Editing a nanobody against a Clostridiales ribosomal protein domain

The target was the ribosomal protein eL8/eL30/eS12/Gadd45 domain-containing protein from a Clostridiales bacterium.

Target sequence, possibly a single domain: MEKQTENSRLLLTLGLAARAGALIYGTDMVCAALRRAKGAPLLVIEASDTSANTRKKLTDKCRHYKVRHIVVPHSMAALGRALGKGALAAVGIVDREFCRAVEKQLDGWRDSDEG

Starting nanobody, numbered sequentially like the target: QVQLVESGGGLVQPGGSLRLSCAASGSIISIYDMGWYRQAPGKQRELVAHISVSGGTRYADSVKGRFTISRDNAKNTVYLQMNSLKPEDTAVYYCNEQIPIFAISGGRLEYILHSWGQGTQVTVSS

A model of the two together, with the target as the first chain:
Amino acid sequence: MEKQTENSRLLLTLGLAARAGALIYGTDMVCAALRRAKGAPLLVIEASDTSANTRKKLTDKCRHYKVRHIVVPHSMAALGRALGKGALAAVGIVDREFCRAVEKQLDGWRDSDEG
Amino acid sequence: QVQLVESGGGLVQPGGSLRLSCAASGSIISIYDMGWYRQAPGKQRELVAHISVSGGTRYADSVKGRFTISRDNAKNTVYLQMNSLKPEDTAVYYCNEQIPIFAISGGRLEYILHSWGQGTQVTVSS
Repeated sequence: MEKQTENSRLLLTLGLAARAGALIYGTDMVCAALRRAKGAPLLVIEASDTSANTRKKLTDKCRHYKVRHIVVPHSMAALGRALGKGALAAVGIVDREFCRAVEKQLDGWRDSDEG
Repeated sequence: QVQLVESGGGLVQPGGSLRLSCAASGSIISIYDMGWYRQAPGKQRELVAHISVSGGTRYADSVKGRFTISRDNAKNTVYLQMNSLKPEDTAVYYCNEQIPIFAISGGRLEYILHSWGQGTQVTVSS
């Protein structure tokens, strides 16, 4: 049984980033923005239910442009809904503090040694 | 295009030490979580040590206190210092680049595993 509240901190962080104007929305816009010299995404967030082709495209682009890439436990529909958009396969974060907030949440979820 | 080359394996006696290295080319390790895995004959590959982009480390219970993972982003290299080696540590050791999948509800953090190297053999025998 799915519990929506367990992952709400991530969606809250993304919602705050959206309000701060710190997001780039959608696979095509994210991939185009990865080429920028300034204002490129510092972190790419991908939904859980993207196609294999989308996953490969984002992985290859992020590797090529040396940008951190993570997958979140939210569908394209849920990610889009949380951000006031249609379904979203990917979001790019362009602000370093919001990137740090997401990484801190990852650190809190890592399994071993959590006392 | 991406190559991970493990080195530093060998034959050692119980109680000995080895330092494994994982040199990356065609990739920049500073943007990946990195892991050392091992596979003994007839067993599944298992995570031994993990280092996050932020520098946090985690270890399998069987190696805690004996193994240390580190990275040198300037050299694009990951290390595994292995002390107090036991026969049970005998395996082929691999490094790997990882994309974290945020926690599945009620489960552990999982990873999409990218590039594998060919591995380096560690044999601990008296």

All structures and binding effects here were computed, and would need experiments to confirm them.

The first step, Q98W+I112D, was predicted to be highly unfavorable to binding compared with the starting design, which remained the reference. Binder Q98 had made no steady contact, while I112 had rested against target R55. Aspartate might have paired with that arginine, but the variant could not be placed reliably on the target, and either edit could have been responsible.

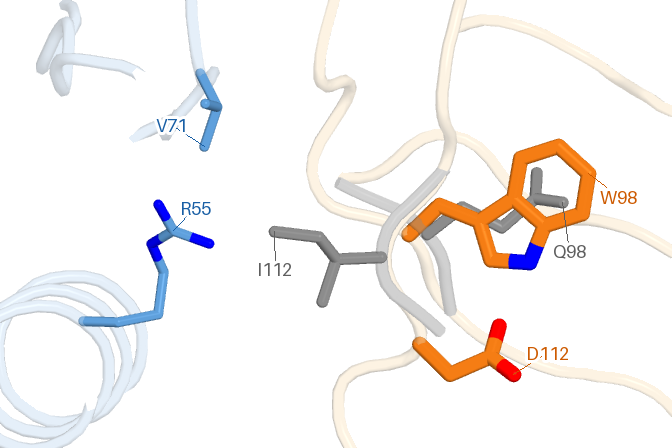
Q98W+I112D laid onto the earlier design's pose near target R55 and V71, with old side chains gray, new ones orange and target residues blue. These views use one predicted model apiece and draw its polar contacts as dashes; the text goes by what most predictions agree on, which may be fewer bonds.

R58T+E97Q presumably made the binder far inferior to the reference and was dropped. Binder R58 in CDR2 had hydrogen-bonded to the backbone of target R110, and E97 in CDR3 had formed a salt bridge with target R63. Threonine is much shorter than arginine and glutamine is uncharged, so both interactions were at risk. No trustworthy binding mode emerged.

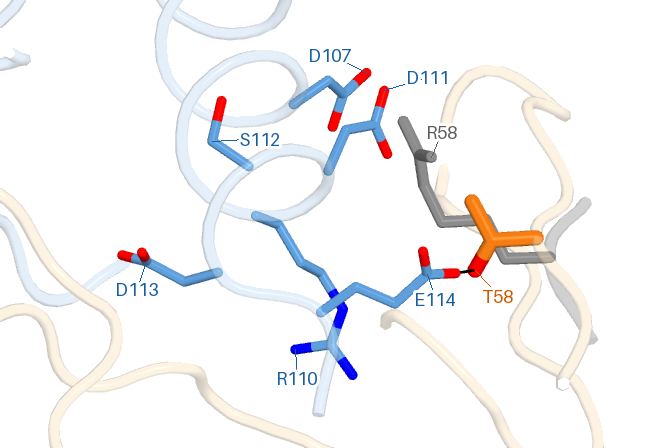
R58T beside target D107 and residues R110 through E114.

The thing to know about I31D is that it sharply weakened the predicted interaction, so it was discarded. Binder I31 in CDR1 had lain against target K66, V67 and R68, and with aspartate the placement became uncertain. Despite the positive charges nearby, this spot probably needed a hydrophobic group against the valine and the carbon stems of the lysine and arginine.

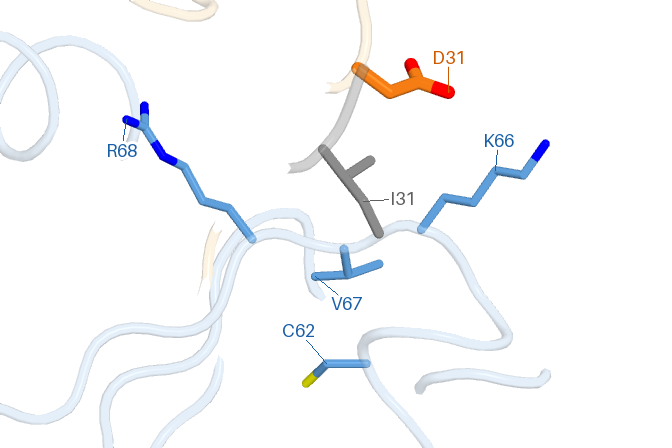
I31D with target K66, V67 and R68.

With I99T+A103P in place, the binder appeared in the model to outbind the reference by a wide margin, and it became the new reference. In CDR3, T99 kept the isoleucine's contact with target H69 but gave up T59. P103 settled against target W109, which alanine had only grazed, and binder Y32 gained a hydrogen bond to target R63. Proline may have stiffened the loop usefully, though neither edit was tested alone.

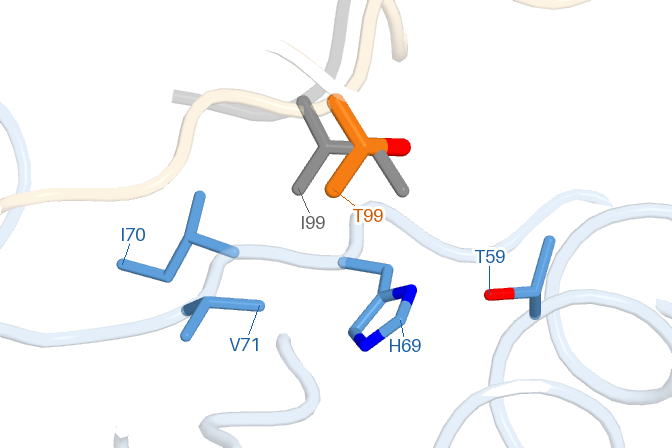
I99T among target T59, H69, I70 and V71.

Adding L109F to the reference seemed favorable to predicted binding, and it was carried forward. The leucine in CDR3 had touched only target R110, whereas phenylalanine also reached target W109 and D113. A broad ring suits tryptophan and arginine neighbors, which plausibly outweighed binder P103 losing its own hold on that tryptophan.

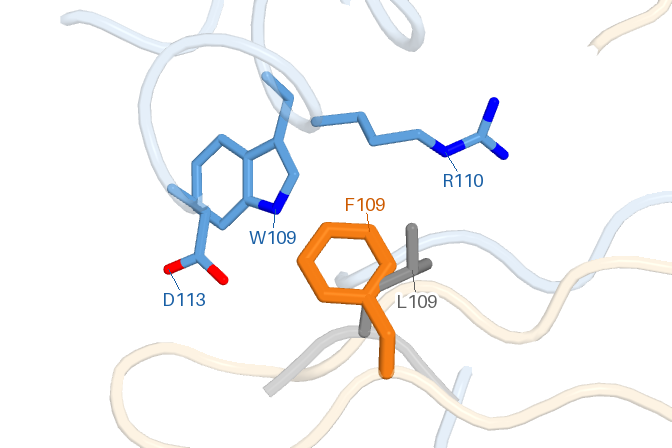
L109F next to target W109, R110 and D113.

In terms of modelled binding, S52Q+P103V left the binder inferior to the reference and was not kept. Binder S52 in CDR2 had hydrogen-bonded to target D107, but the longer glutamine leaned on target R110 instead. Valine at 103, like proline, hardly reached the target. Binder I31 and D33 also lost their backbone hydrogen bond and salt bridge, respectively, to target R68, so the cost may have spread into CDR1.

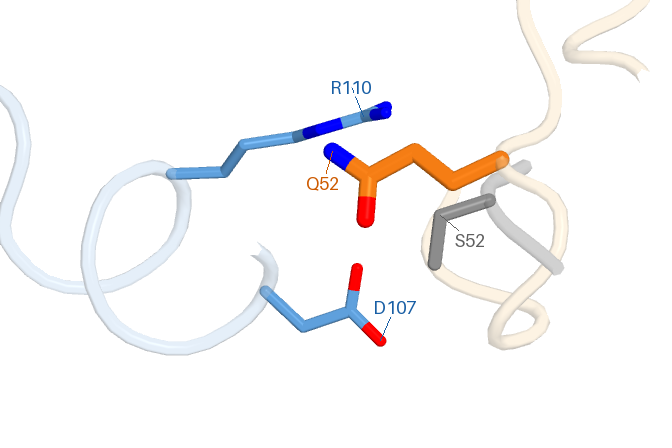
S52Q with target D107 and R110.

P100Y+H114Q was computed to weaken the interaction greatly and was rejected. Binder P100 had nestled against target R68 and I70 and made a backbone-to-backbone hydrogen bond with V71, whereas tyrosine merely brushed V71. Binder Q114 hydrogen-bonded to target R63, which histidine had rested against, but T99 lost target H69. Disrupted pairing with the target's strand looked the likelier cause, although the edits were not separated.

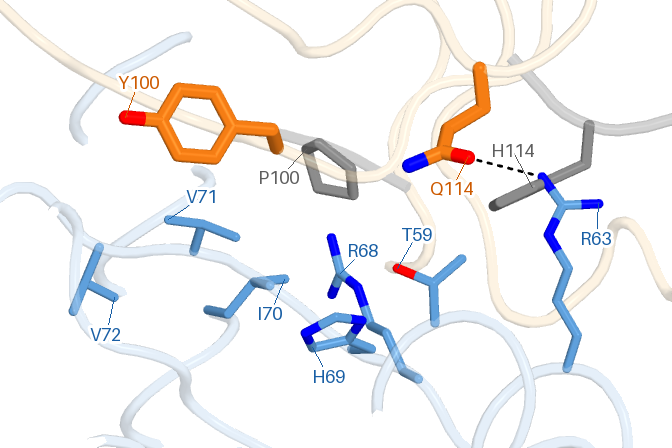
P100Y+H114Q with target T59, R63 and the stretch from R68 to V72.

With I104A, the binder appeared to match the reference in predicted binding, and isoleucine stayed. That CDR3 side chain had contacted target S48 and P73, which alanine largely gave up, while binder P103 regained target W109. Either the changes offset each other or the isoleucine contributed little.

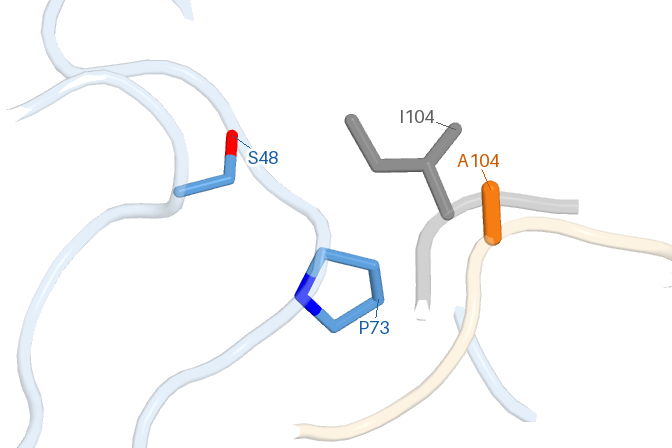
I104A near target S48 and P73.

Y32F+S54T seemed unfavorable to binding in the prediction and was set aside. Binder F32 still lay against target R63, but without the hydroxyl it lost the hydrogen bond. Binder T54 preserved serine's hydrogen bond to target D107 and added contact with E103, while binder F102 lost target V72. The missing hydroxyl was a reasonable but unproven explanation.

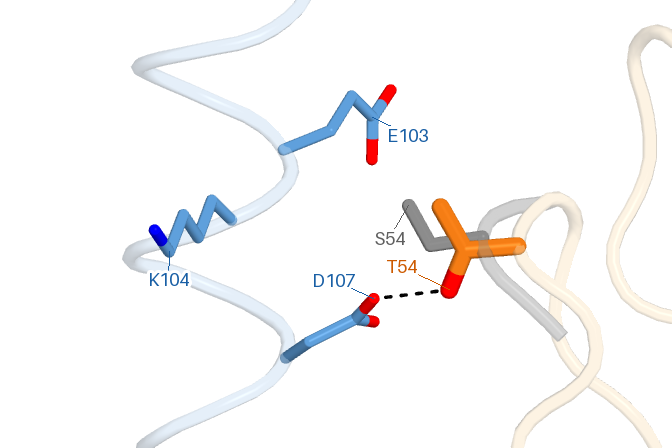
S54T with target E103, K104 and D107.

I31Q+D33Y presumably made the binder far inferior to the reference at binding, and neither edit was retained. Binder I31 had covered target K66 through R68, and D33 had formed salt bridges with target R68 and R110. The variant had no dependable placement. Losing both a hydrophobic side chain and a well-placed negative charge from CDR1 could explain that.

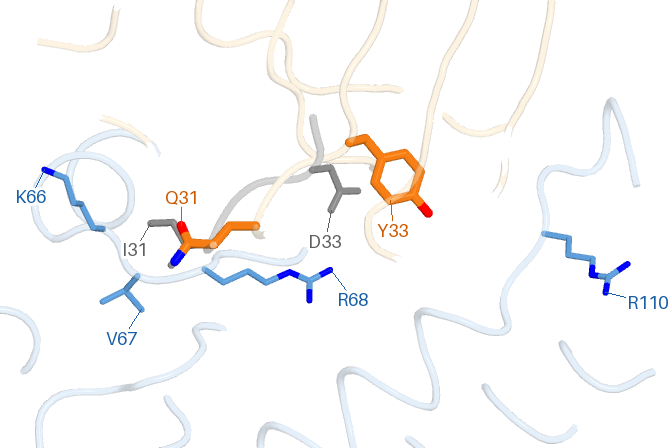
I31Q+D33Y facing target K66, V67, R68 and R110.

The main point about S54L+F102V is that it strengthened the predicted interaction, giving a new reference. Binder L54 traded the hydrogen bond to target D107 for contact with E103 and K104, whose carbon stems can accommodate a leucine. Binder V102 lost target V72 and R110 but kept P73, L106, W109 and the backbone bond to V71, so a ring was apparently not essential there. Binder Y111 gained a hydrogen bond to target R110, while I112 eased away from target R55. The credit belonged to the pair.

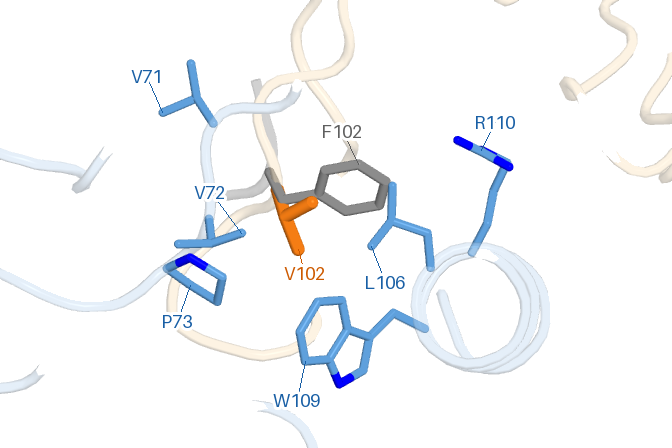
F102V among target V71, V72, P73, L106, W109 and R110.

Carrying S52G+F109W, the binder was expected to underperform the reference, which stood. Glycine removed binder S52's hydrogen bond to target D107. The new tryptophan kept target R110 and hydrogen-bonded to D113, but lost contact with the target's own W109. As in the S52Q variant, binder I31 and D33 lost their polar links to target R68, hinting that the serine helped hold the neighboring loop in position.

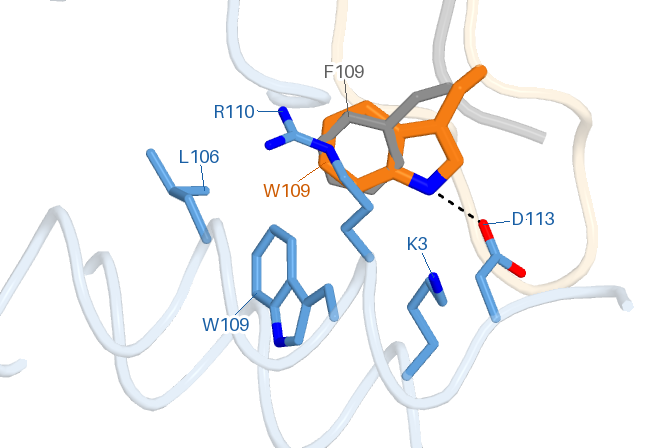
F109W with target L106, W109, R110 and D113.

T99F, placed in the reference, was predicted to be strongly unfavorable to binding and went no further. Both side chains contacted target H69, and the only loss noted was binder S115's hydrogen bond to target R63. The contacts did not explain so large a drop, though the ring may have been too bulky beside the target's strand.

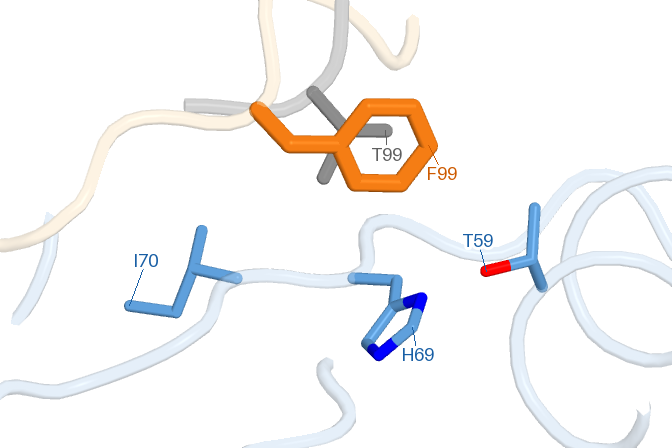
T99F near target T59, H69 and I70.

For modelled binding, P103I+H114N made the binder much inferior to the reference and was dropped. Binder I103 gained contacts that proline had lacked, reaching target I70, P73, L106 and W109 and bonding to the V71 backbone, while N114 scarcely met target R63. However, the binder shifted: Y32, T99 and P100 lost target R63, H69 and R68, respectively. CDR3 may have slipped along the strand, gaining at one position at the expense of its neighbors.

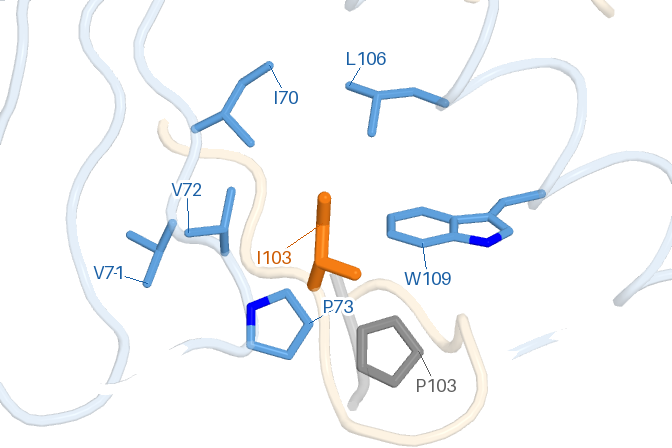
P103I with target I70 through P73, L106 and W109.

What mattered about F109L+I112E was that it greatly weakened the computed interaction, so it was discarded. Binder L109 still touched target W109 and R110, and E112 formed a salt bridge with target R55, which isoleucine had only skimmed. Those contacts did not account for the decline. Undoing the earlier L109F gain probably contributed, and the new charge pair evidently did not compensate.

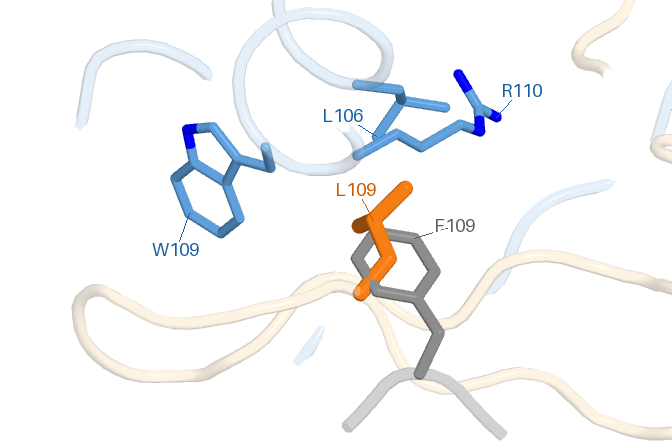
F109L beside target L106, W109 and R110.

With I31L+F109W, the binder appeared in the prediction to underperform the reference badly, and the pair was rejected. Binder L31 kept only target K66, losing V67 and R68, and the tryptophan again touched target R110 without target W109. The binder moved, breaking its D33 salt bridge to target R68 and its S52 hydrogen bond to target D107. Isoleucine's branching may have mattered as well as its hydrophobicity, though the tryptophan clouded that reading.

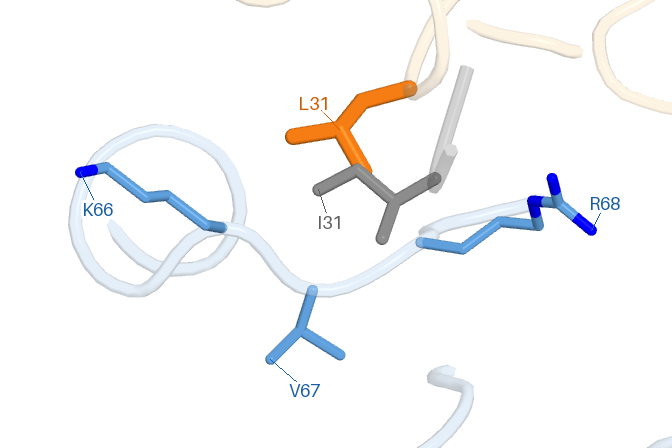
I31L with target K66, V67 and R68.

I31T+Y111D seemed very unfavorable to predicted binding and was not adopted. Binder I31 had contacted target K66 through R68, and Y111 had hydrogen-bonded to target R110. The variant's position on the target could not be resolved. Threonine is branched like isoleucine but smaller and polar, so the result fitted the other replacements at 31, although the loss of the tyrosine may have contributed.

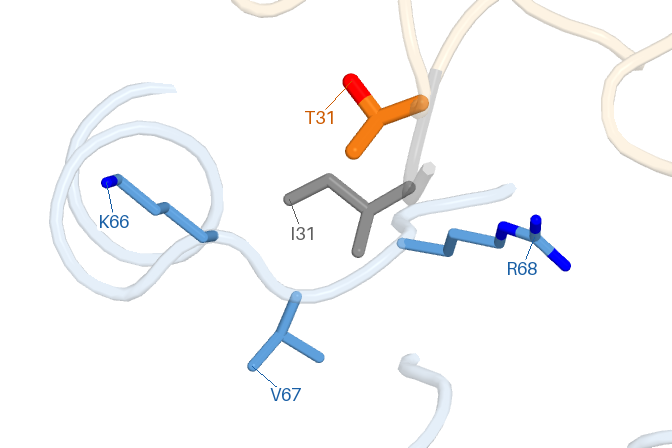
I31T against target K66, V67 and R68.

The best design overall carried S54L+I99T+F102V+A103P+L109F. It was predicted to bind far better than the start, with a confidently modelled interface.

Final sequence: QVQLVESGGGLVQPGGSLRLSCAASGSIISIYDMGWYRQAPGKQRELVAHISVLGGTRYADSVKGRFTISRDNAKNTVYLQMNSLKPEDTAVYYCNEQTPIVPISGGRFEYILHSWGQGTQVTVSS

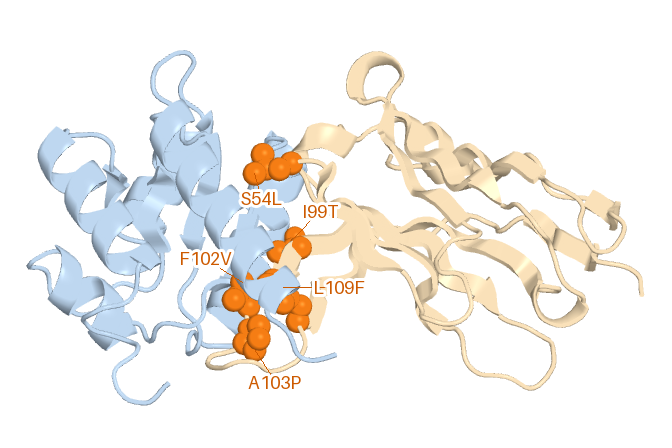
The final complex, with the target pale blue, the binder pale orange and side chains that differ from the start as orange spheres.

The predictions favored a CDR3 running along the target's H69 to V72 strand, with binder P100 and V102 making backbone hydrogen bonds to target V71 and V102 meeting the hydrophobic patch of target P73, L106 and W109. They preferred threonine to phenylalanine at binder 99, proline at 103 in the combinations tried, and phenylalanine at 109 against target W109 and R110. Binder 104 tolerated trimming to alanine.

Around that core, the favored designs kept isoleucine at binder 31 against target K66 through R68, acidic D33 facing target R68 and R110, and E97, Y32 and H114 around target R63. In CDR2, the best paired a small hydrogen-bonding S52 at target D107 with L54 against target E103 and K104, and retained R58 beside target R110. Many of these preferences came from paired edits and remained tentative.

The predictions argued against replacing binder I31, putting aromatic bulk at 99 or 100, or enlarging 109 to tryptophan. They also discouraged adding acids simply because a target lysine or arginine was close, since every variant that introduced one fared far worse, even when a salt bridge formed.